A small protein that docks on this bacterial nucleotidyltransferase has two kinds of chemistry to satisfy. The site mixes greasy and aromatic side chains, which favor being covered, with charged ones, which are costly to take out of water unless they find a partner.

The target's sequence is: MIYTVDEIRAIMSPIAAIHGVKRVSLFGSYARGEATEDSDVDLLIDRGAIRTAFQMGDLYEELSDALAKELDLVTTKGVGRQFRENIMRDEVLLWDSMDGSDRPTSPSAV

The starting minibinder, 70 residues long, is: SSKEELAELKKEFKKVIKKADDKTRFRLGRQFKKVKIAFEMEDIDEEEKDYQTRLVEKLQKEMEEFKKEQ

Here is the predicted structure of the unmutated complex.
Amino acid sequence: MIYTVDEIRAIMSPIAAIHGVKRVSLFGSYARGEATEDSDVDLLIDRGAIRTAFQMGDLYEELSDALAKELDLVTTKGVGRQFRENIMRDEVLLWDSMDGSDRPTSPSAV
Amino acid sequence: SSKEELAELKKEFKKVIKKADDKTRFRLGRQFKKVKIAFEMEDIDEEEKDYQTRLVEKLQKEMEEFKKEQ
Repeated sequence: MIYTVDEIRAIMSPIAAIHGVKRVSLFGSYARGEATEDSDVDLLIDRGAIRTAFQMGDLYEELSDALAKELDLVTTKGVGRQFRENIMRDEVLLWDSMDGSDRPTSPSAV
Repeated sequence: SSKEELAELKKEFKKVIKKADDKTRFRLGRQFKKVKIAFEMEDIDEEEKDYQTRLVEKLQKEMEEFKKEQ
């Protein structure tokens, strides 16, 4: 199965909100529109309220369960500058807790 | 060091999953990803270190159980 960007956003957004994540971006093959059935979902996380490895591992578990795919989480603070610059070209914003602009992250299930 | 510990664990993990079926490879892969995340977090206190240790021990135990079943 190959998700669309909108499907990934719809699945991960409520989880990101509950965990207090500041920002989530997609990178890698999914962000480039080159995903295959074997591709990982690659997420760049700005931690926000998440402070501990236990909290980050809990986030990983929920996202991994919801997506039912290989998931790779990296944090903005944990990556080197060159890696961050490399993914900025292809990065697709999925969730931003601070910018309340009209992103397609609000499913009807309110 | 933490980096050396993770590298040694990764070598053992790779040997184990090379022999594993797809179900076991997926299950252990998720456990290893949690270990990797815990080692990559920067601000570790004693509670975080204890959590890291428990994750490593759980992964090692499950790898040993897989080896015994093969």

All binding outcomes here are predictions drawn from computed structures of the complex, and nothing has been measured. Each variant makes one substitution in the binder and is compared with the reference, the best design up to that point.

## Proline at 43

The starting design has no reliable modelled pose, so its loop residue D43 has no contacts to describe. What does D43→P do?

Result: Binding is predicted to improve greatly, and this variant becomes the reference. P43 makes no consistent contact with the target. Proline restricts the backbone, so it may help indirectly by shaping the loop.

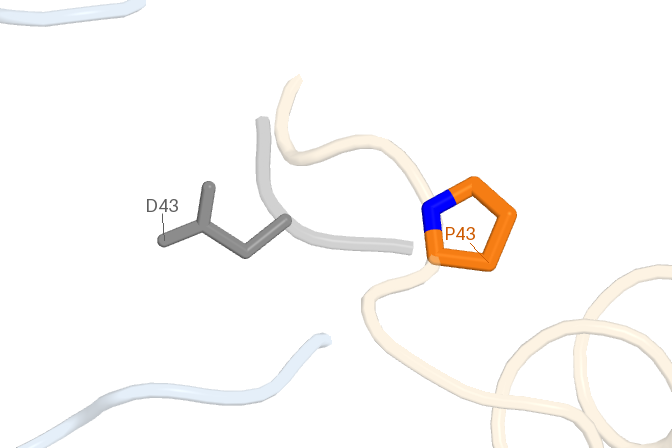
D43→P, with the old binder laid onto the new pose, the old side chain gray and the new one orange; target residues, blue in these close-ups, are too distant to appear here. Each close-up shows one of several predicted models, with close polar atoms joined by dashes; only those that persist from model to model count as bonds in the text.

## Phenylalanine at 34

K34, in the binder's second helix, lies against target Y60 and E61 and forms a salt bridge with the latter. How does K34→F fare?

Result: The substitution is predicted to be neutral, and K34 stays. The ring covers target G57, Y60 and E61, while binder R30 trades its salt bridges with target E61 and D65 for one with E70. Extra packing may offset the lost charge pairing.

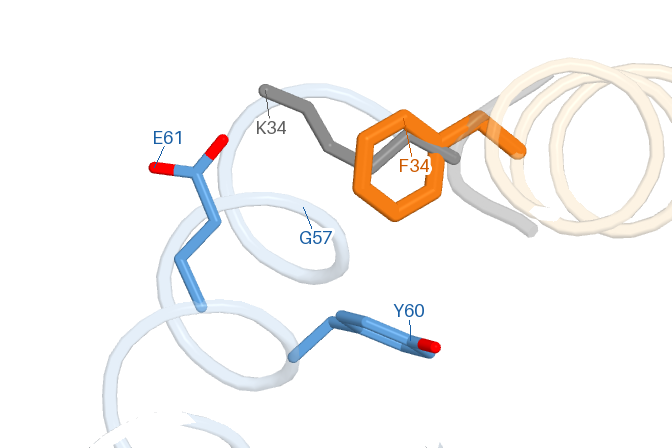
K34→F beside target G57, Y60 and E61.

## Histidine at 30

On the same helix, R30 pairs with target E61 and D65, hydrogen-bonds to S64 and rests on Y60. What follows from R30→H?

Result: The variant is predicted to bind much worse. Histidine touches target Y60 and hydrogen-bonds to it and to E61, but both salt bridges go. The short, rigid ring may be a poor fit here.

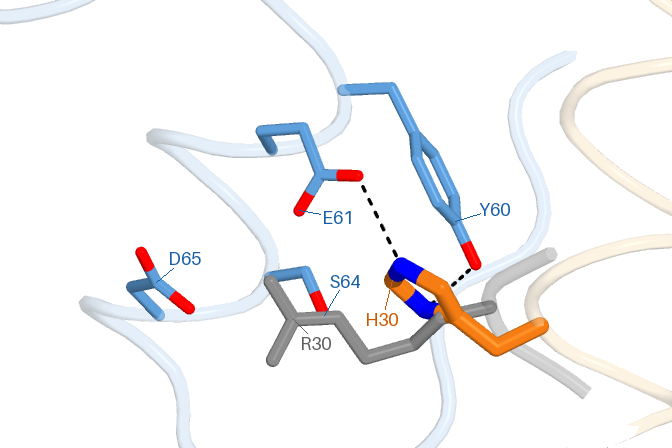
R30→H with target Y60, E61, S64 and D65.

## Methionine at 51

Y51, in the binder's third helix, leans on target A53 and F54. Is Y51→M an advantage?

Result: It is computed to be highly unfavorable, leaving no reliable pose. A flexible chain probably cannot replace the broad, flat face of a ring.

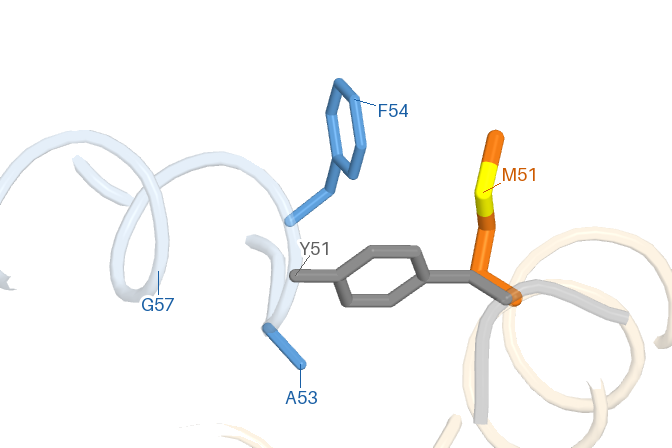
Y51→M near target A53, F54 and G57.

## Phenylalanine at 41

The binder's loop residue M41 nestles against target R47, T52, A53 and M56. What happens with M41→F?

Result: This variant is predicted to bind better and takes over as the reference. F41 keeps all four contacts and adds target I50 and R51, while binder E40 gains a hydrogen bond to target T75. The ring seems to fill this hollow more completely.

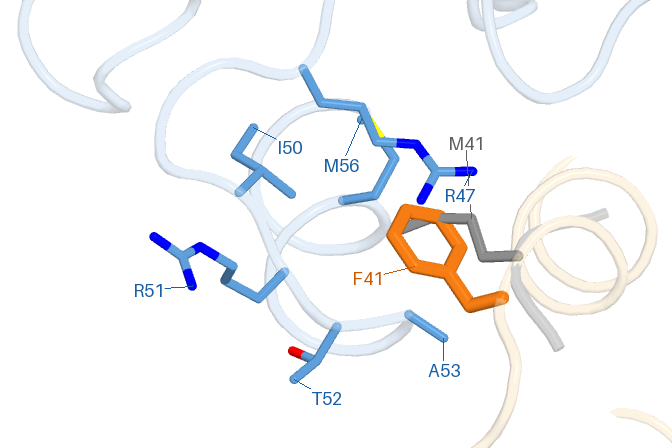
M41→F among target R47, I50, R51, T52, A53 and M56.

## Glutamine at 48

From the binder's third helix, E48 touches target T52 and hydrogen-bonds to the backbone of A53 and F54. Does E48→Q matter?

Result: The change is predicted to impair binding. Q48 still touches target T52, but the backbone bonds disappear, as does binder I44's contact with T52. A carboxylate is likely the better acceptor for backbone NH groups at the start of this target helix.

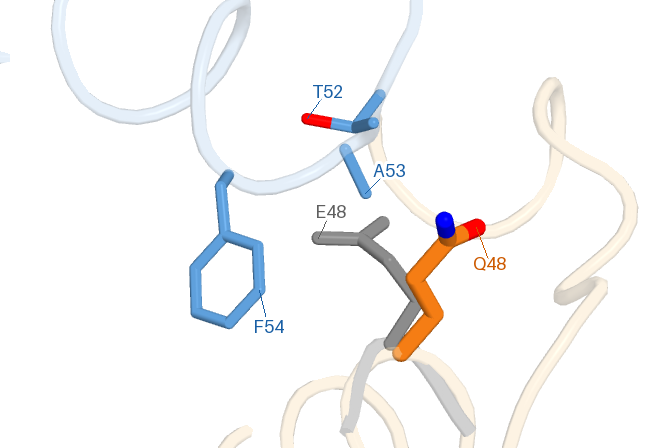
E48→Q beside target T52, A53 and F54.

## Alanine at 37

I37, in the binder's second helix, contacts target M56, Y60 and L73. How does I37→A compare?

Result: The substitution is predicted to be beneficial and is carried forward. Of those three, A37 touches only M56, yet binder F26, R30 and K34 gain packing against target K69, S64 and G57, respectively, though K34 stops packing against E61. Removing bulk may let the helix settle better.

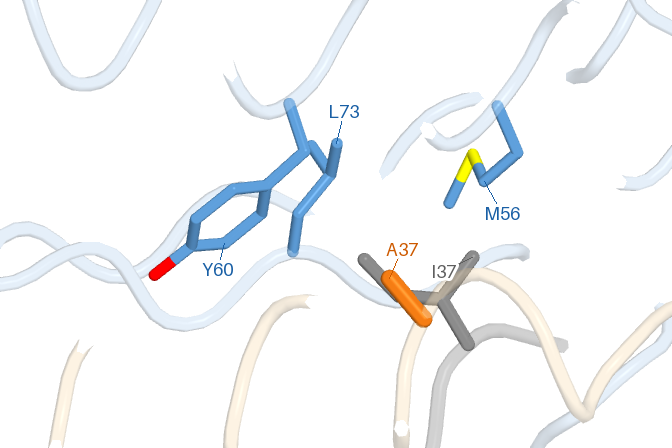
I37→A facing target M56, Y60 and L73.

## Isoleucine at 30

Binder R30 now bridges to target E61 and D65, and both touches and hydrogen-bonds to S64. What is the effect of R30→I?

Result: Predicted binding is essentially unchanged, so arginine stays. I30 gives up those interactions and lies against target E70. The salt bridges appear dispensable, so their loss alone is unlikely to explain the histidine result.

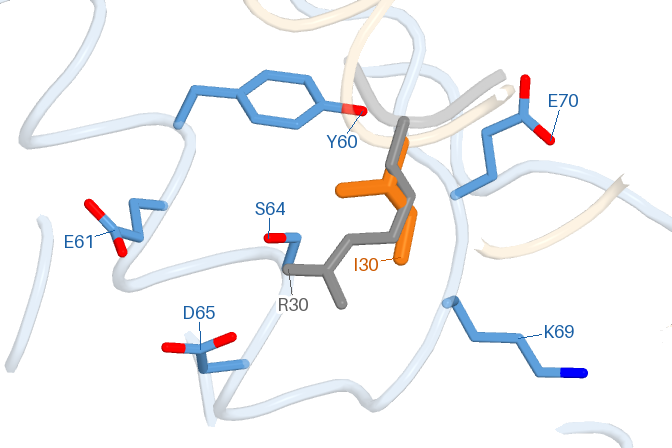
R30→I with target Y60, E61, S64, D65, K69 and E70.

## Leucine at 30

R30→L replaces the same arginine, the partner of target E61, S64 and D65, with an isomer of isoleucine. How does it do?

Result: It is predicted to be strongly deleterious, and no dependable pose emerges. Side-chain shape may matter, but there are no contacts to explain the gap between the isomers.

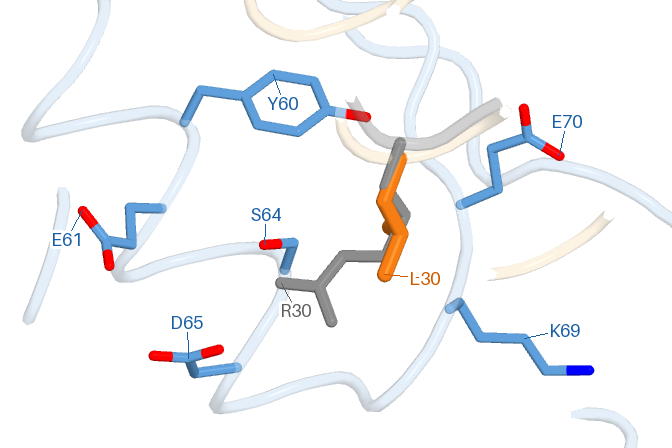
R30→L near target Y60, E61, S64, D65, K69 and E70.

## Tryptophan at 41

Binder F41 sits among target R47, I50, R51, T52, A53 and M56. What does the larger ring system of F41→W bring?

Result: Binding is predicted to be severely impaired, with no well-defined complex. Tryptophan may be too big or the wrong shape for the hollow.

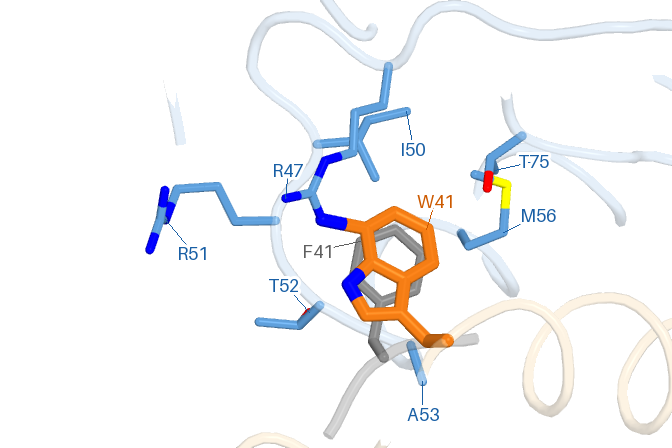
F41→W amid target R47, I50, R51, T52, A53, M56 and T75.

## Asparagine at 52

Q52, in the binder's third helix, touches only target A53. What comes of shortening it by one carbon with Q52→N?

Result: The computed effect is very unfavorable, and the model finds no convincing pose. Glutamine's length may suit this spot, and asparagine is also a poorer helix former.

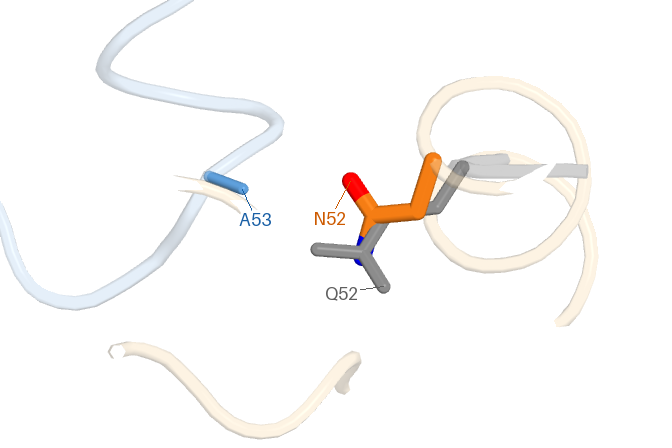
Q52→N next to target A53.

## Valine at 38

A38, in the binder's second helix, only grazes target A53 and M56. Does A38→V change things?

Result: The variant is predicted to bind better and becomes the reference. V38 sits against target A53, while binder K34 and E40 gain packing against target E61 and G78, and binder E48 hydrogen-bonds to target T52. The two added methyl groups probably close a small gap.

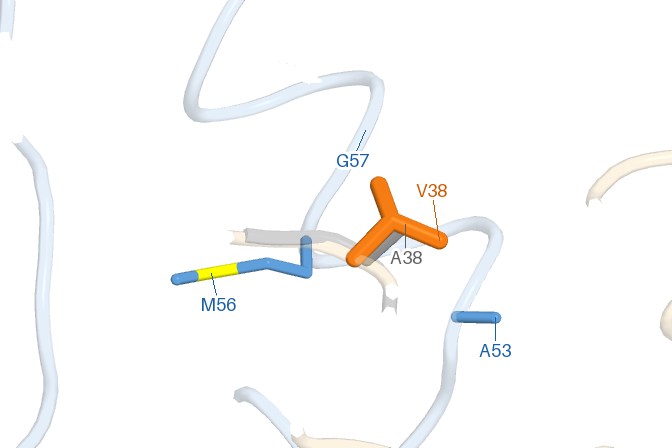
A38→V with target A53, M56 and G57.

## Tryptophan at 41, alongside V38

In the updated reference, binder F41 still contacts target R47, I50 through A53, and M56. How does F41→W behave in this setting?

Result: It is predicted to bind far worse. This time there is a pose, with W41 touching the same residues, but binder E40 loses its salt bridge to target R47. The extra bulk may disturb its neighbors while reaching nothing new.

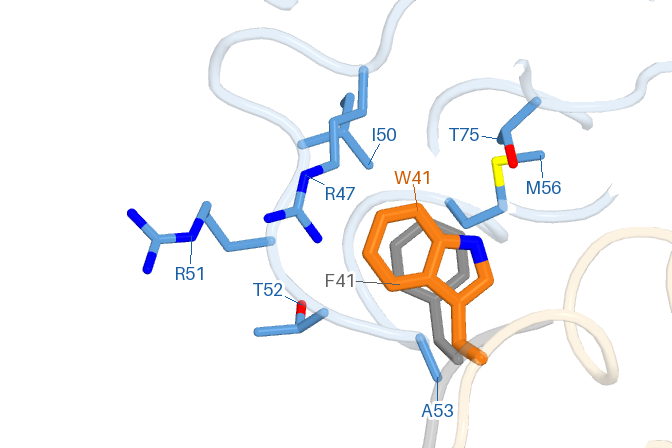
F41→W surrounded by target R47, I50, R51, T52, A53, M56 and T75.

## Isoleucine at 51

Binder Y51 still covers target A53 and F54. What about a branched side chain, Y51→I?

Result: The substitution is predicted to be highly deleterious. I51 reaches target F54 but not A53, and binder E47 loses contact with F54. As with methionine, being hydrophobic does not seem to make up for the missing ring.

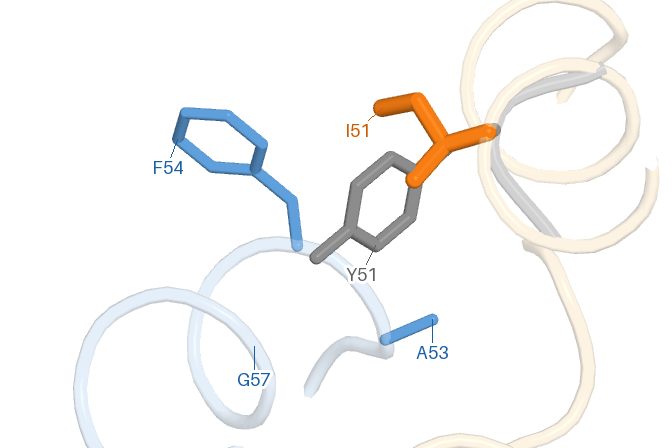
Y51→I beside target A53, F54 and G57.

## Glycine at 47

E47, in the binder's third helix, also rests against target F54. What happens when E47→G removes its side chain?

Result: The change is predicted to be neutral, and E47 is retained. G47 scarcely brushes target F54, which suggests that the glutamate's contact contributes little.

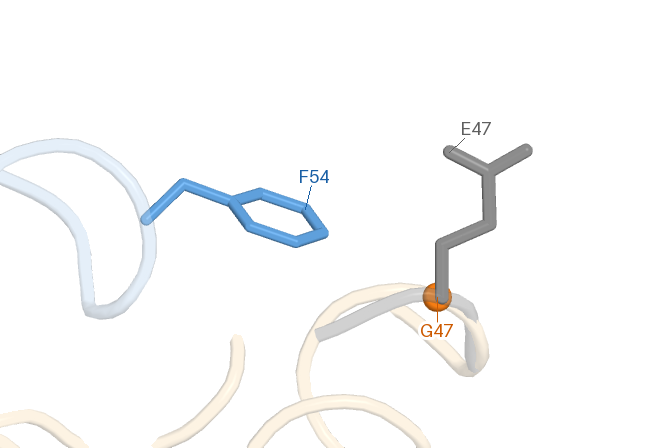
E47→G next to target F54.

## Tyrosine at 52

Binder Q52 remains in contact with target A53. How does an aromatic replacement, Q52→Y, perform?

Result: Tyrosine is predicted to impair binding, though less sharply than asparagine. Y52 has no lasting target contact, and binder E48 loses its bond to the backbone of target F54. Together the two variants suggest that glutamine's slim, fairly long shape fits best.

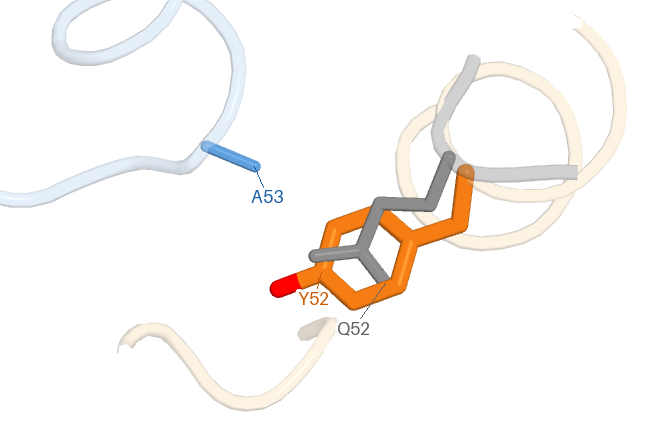
Q52→Y near target A53.

## Isoleucine at 30, alongside V38

Binder R30 still engages target E61, S64 and D65. What does R30→I do with V38 present?

Result: The variant is predicted to bind about as well as the reference, which stays. I30 again lies against target E70, and binder K34 stops packing against target E61. The new contact may compensate for those lost.

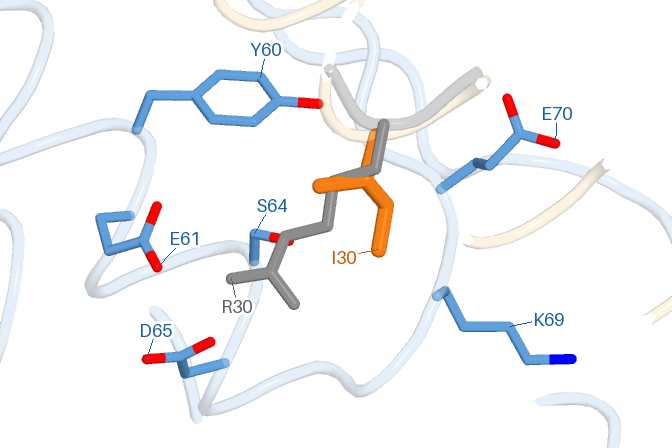
R30→I among target Y60, E61, S64, D65, K69 and E70.

## Asparagine at 30

R30→N puts a small, uncharged polar group in place of the arginine that bonds to target E61, S64 and D65. How does it compare?

Result: The computed effect is neutral, so R30 remains. N30 hydrogen-bonds to target Y60, S64 and the backbone of L71, and touches E70. These contacts plausibly stand in for the salt bridges.

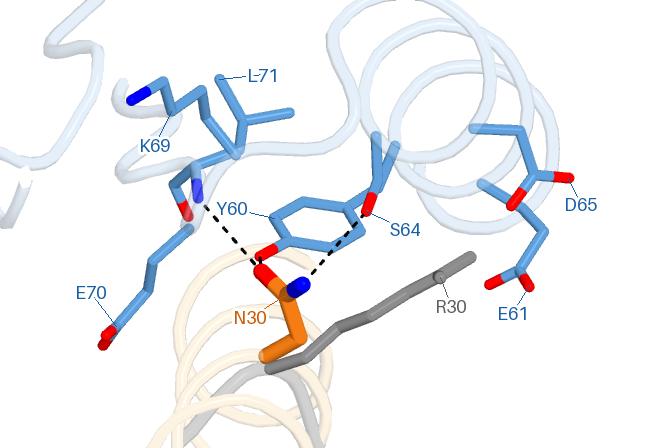
R30→N with target Y60, E61, S64, D65, K69, E70 and L71.

## What this target wants

The best design carries D43→P, M41→F, I37→A and A38→V. It has a confidently modelled interface and is predicted to bind far better than the start.

Its sequence is: SSKEELAELKKEFKKVIKKADDKTRFRLGRQFKKVKAVFEFEPIDEEEKDYQTRLVEKLQKEMEEFKKEQ

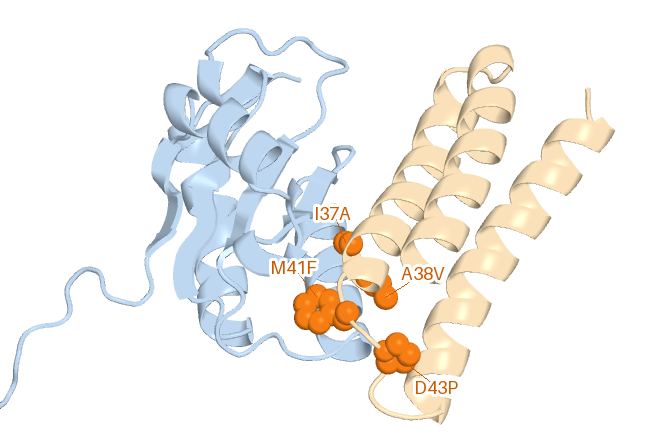
The final complex, with the target pale blue, the binder pale orange and the side chains that differ from the start as orange spheres.

The predictions favor a closely fitted cover over target T52, A53, F54 and M56. On the binder, that means phenylalanine at 41, tyrosine at 51, a small alanine at 37 and a slightly larger valine at 38. They also favor glutamate at 48 to bond with the target's backbone, glutamine at 52, and proline at 43, probably for loop shape.

Around this core, binder K33, K34, K36 and E40 pair with target charges, though only K34 was varied, with little predicted effect. Binder position 47 tolerates glycine, and position 30 accepts arginine, isoleucine or asparagine.

The predictions argue against histidine or leucine at binder position 30, tryptophan at 41, glutamine at 48, methionine or isoleucine at 51, and asparagine or tyrosine at 52. Across the site, they favor a side chain that fits over one that is simply larger or greasier.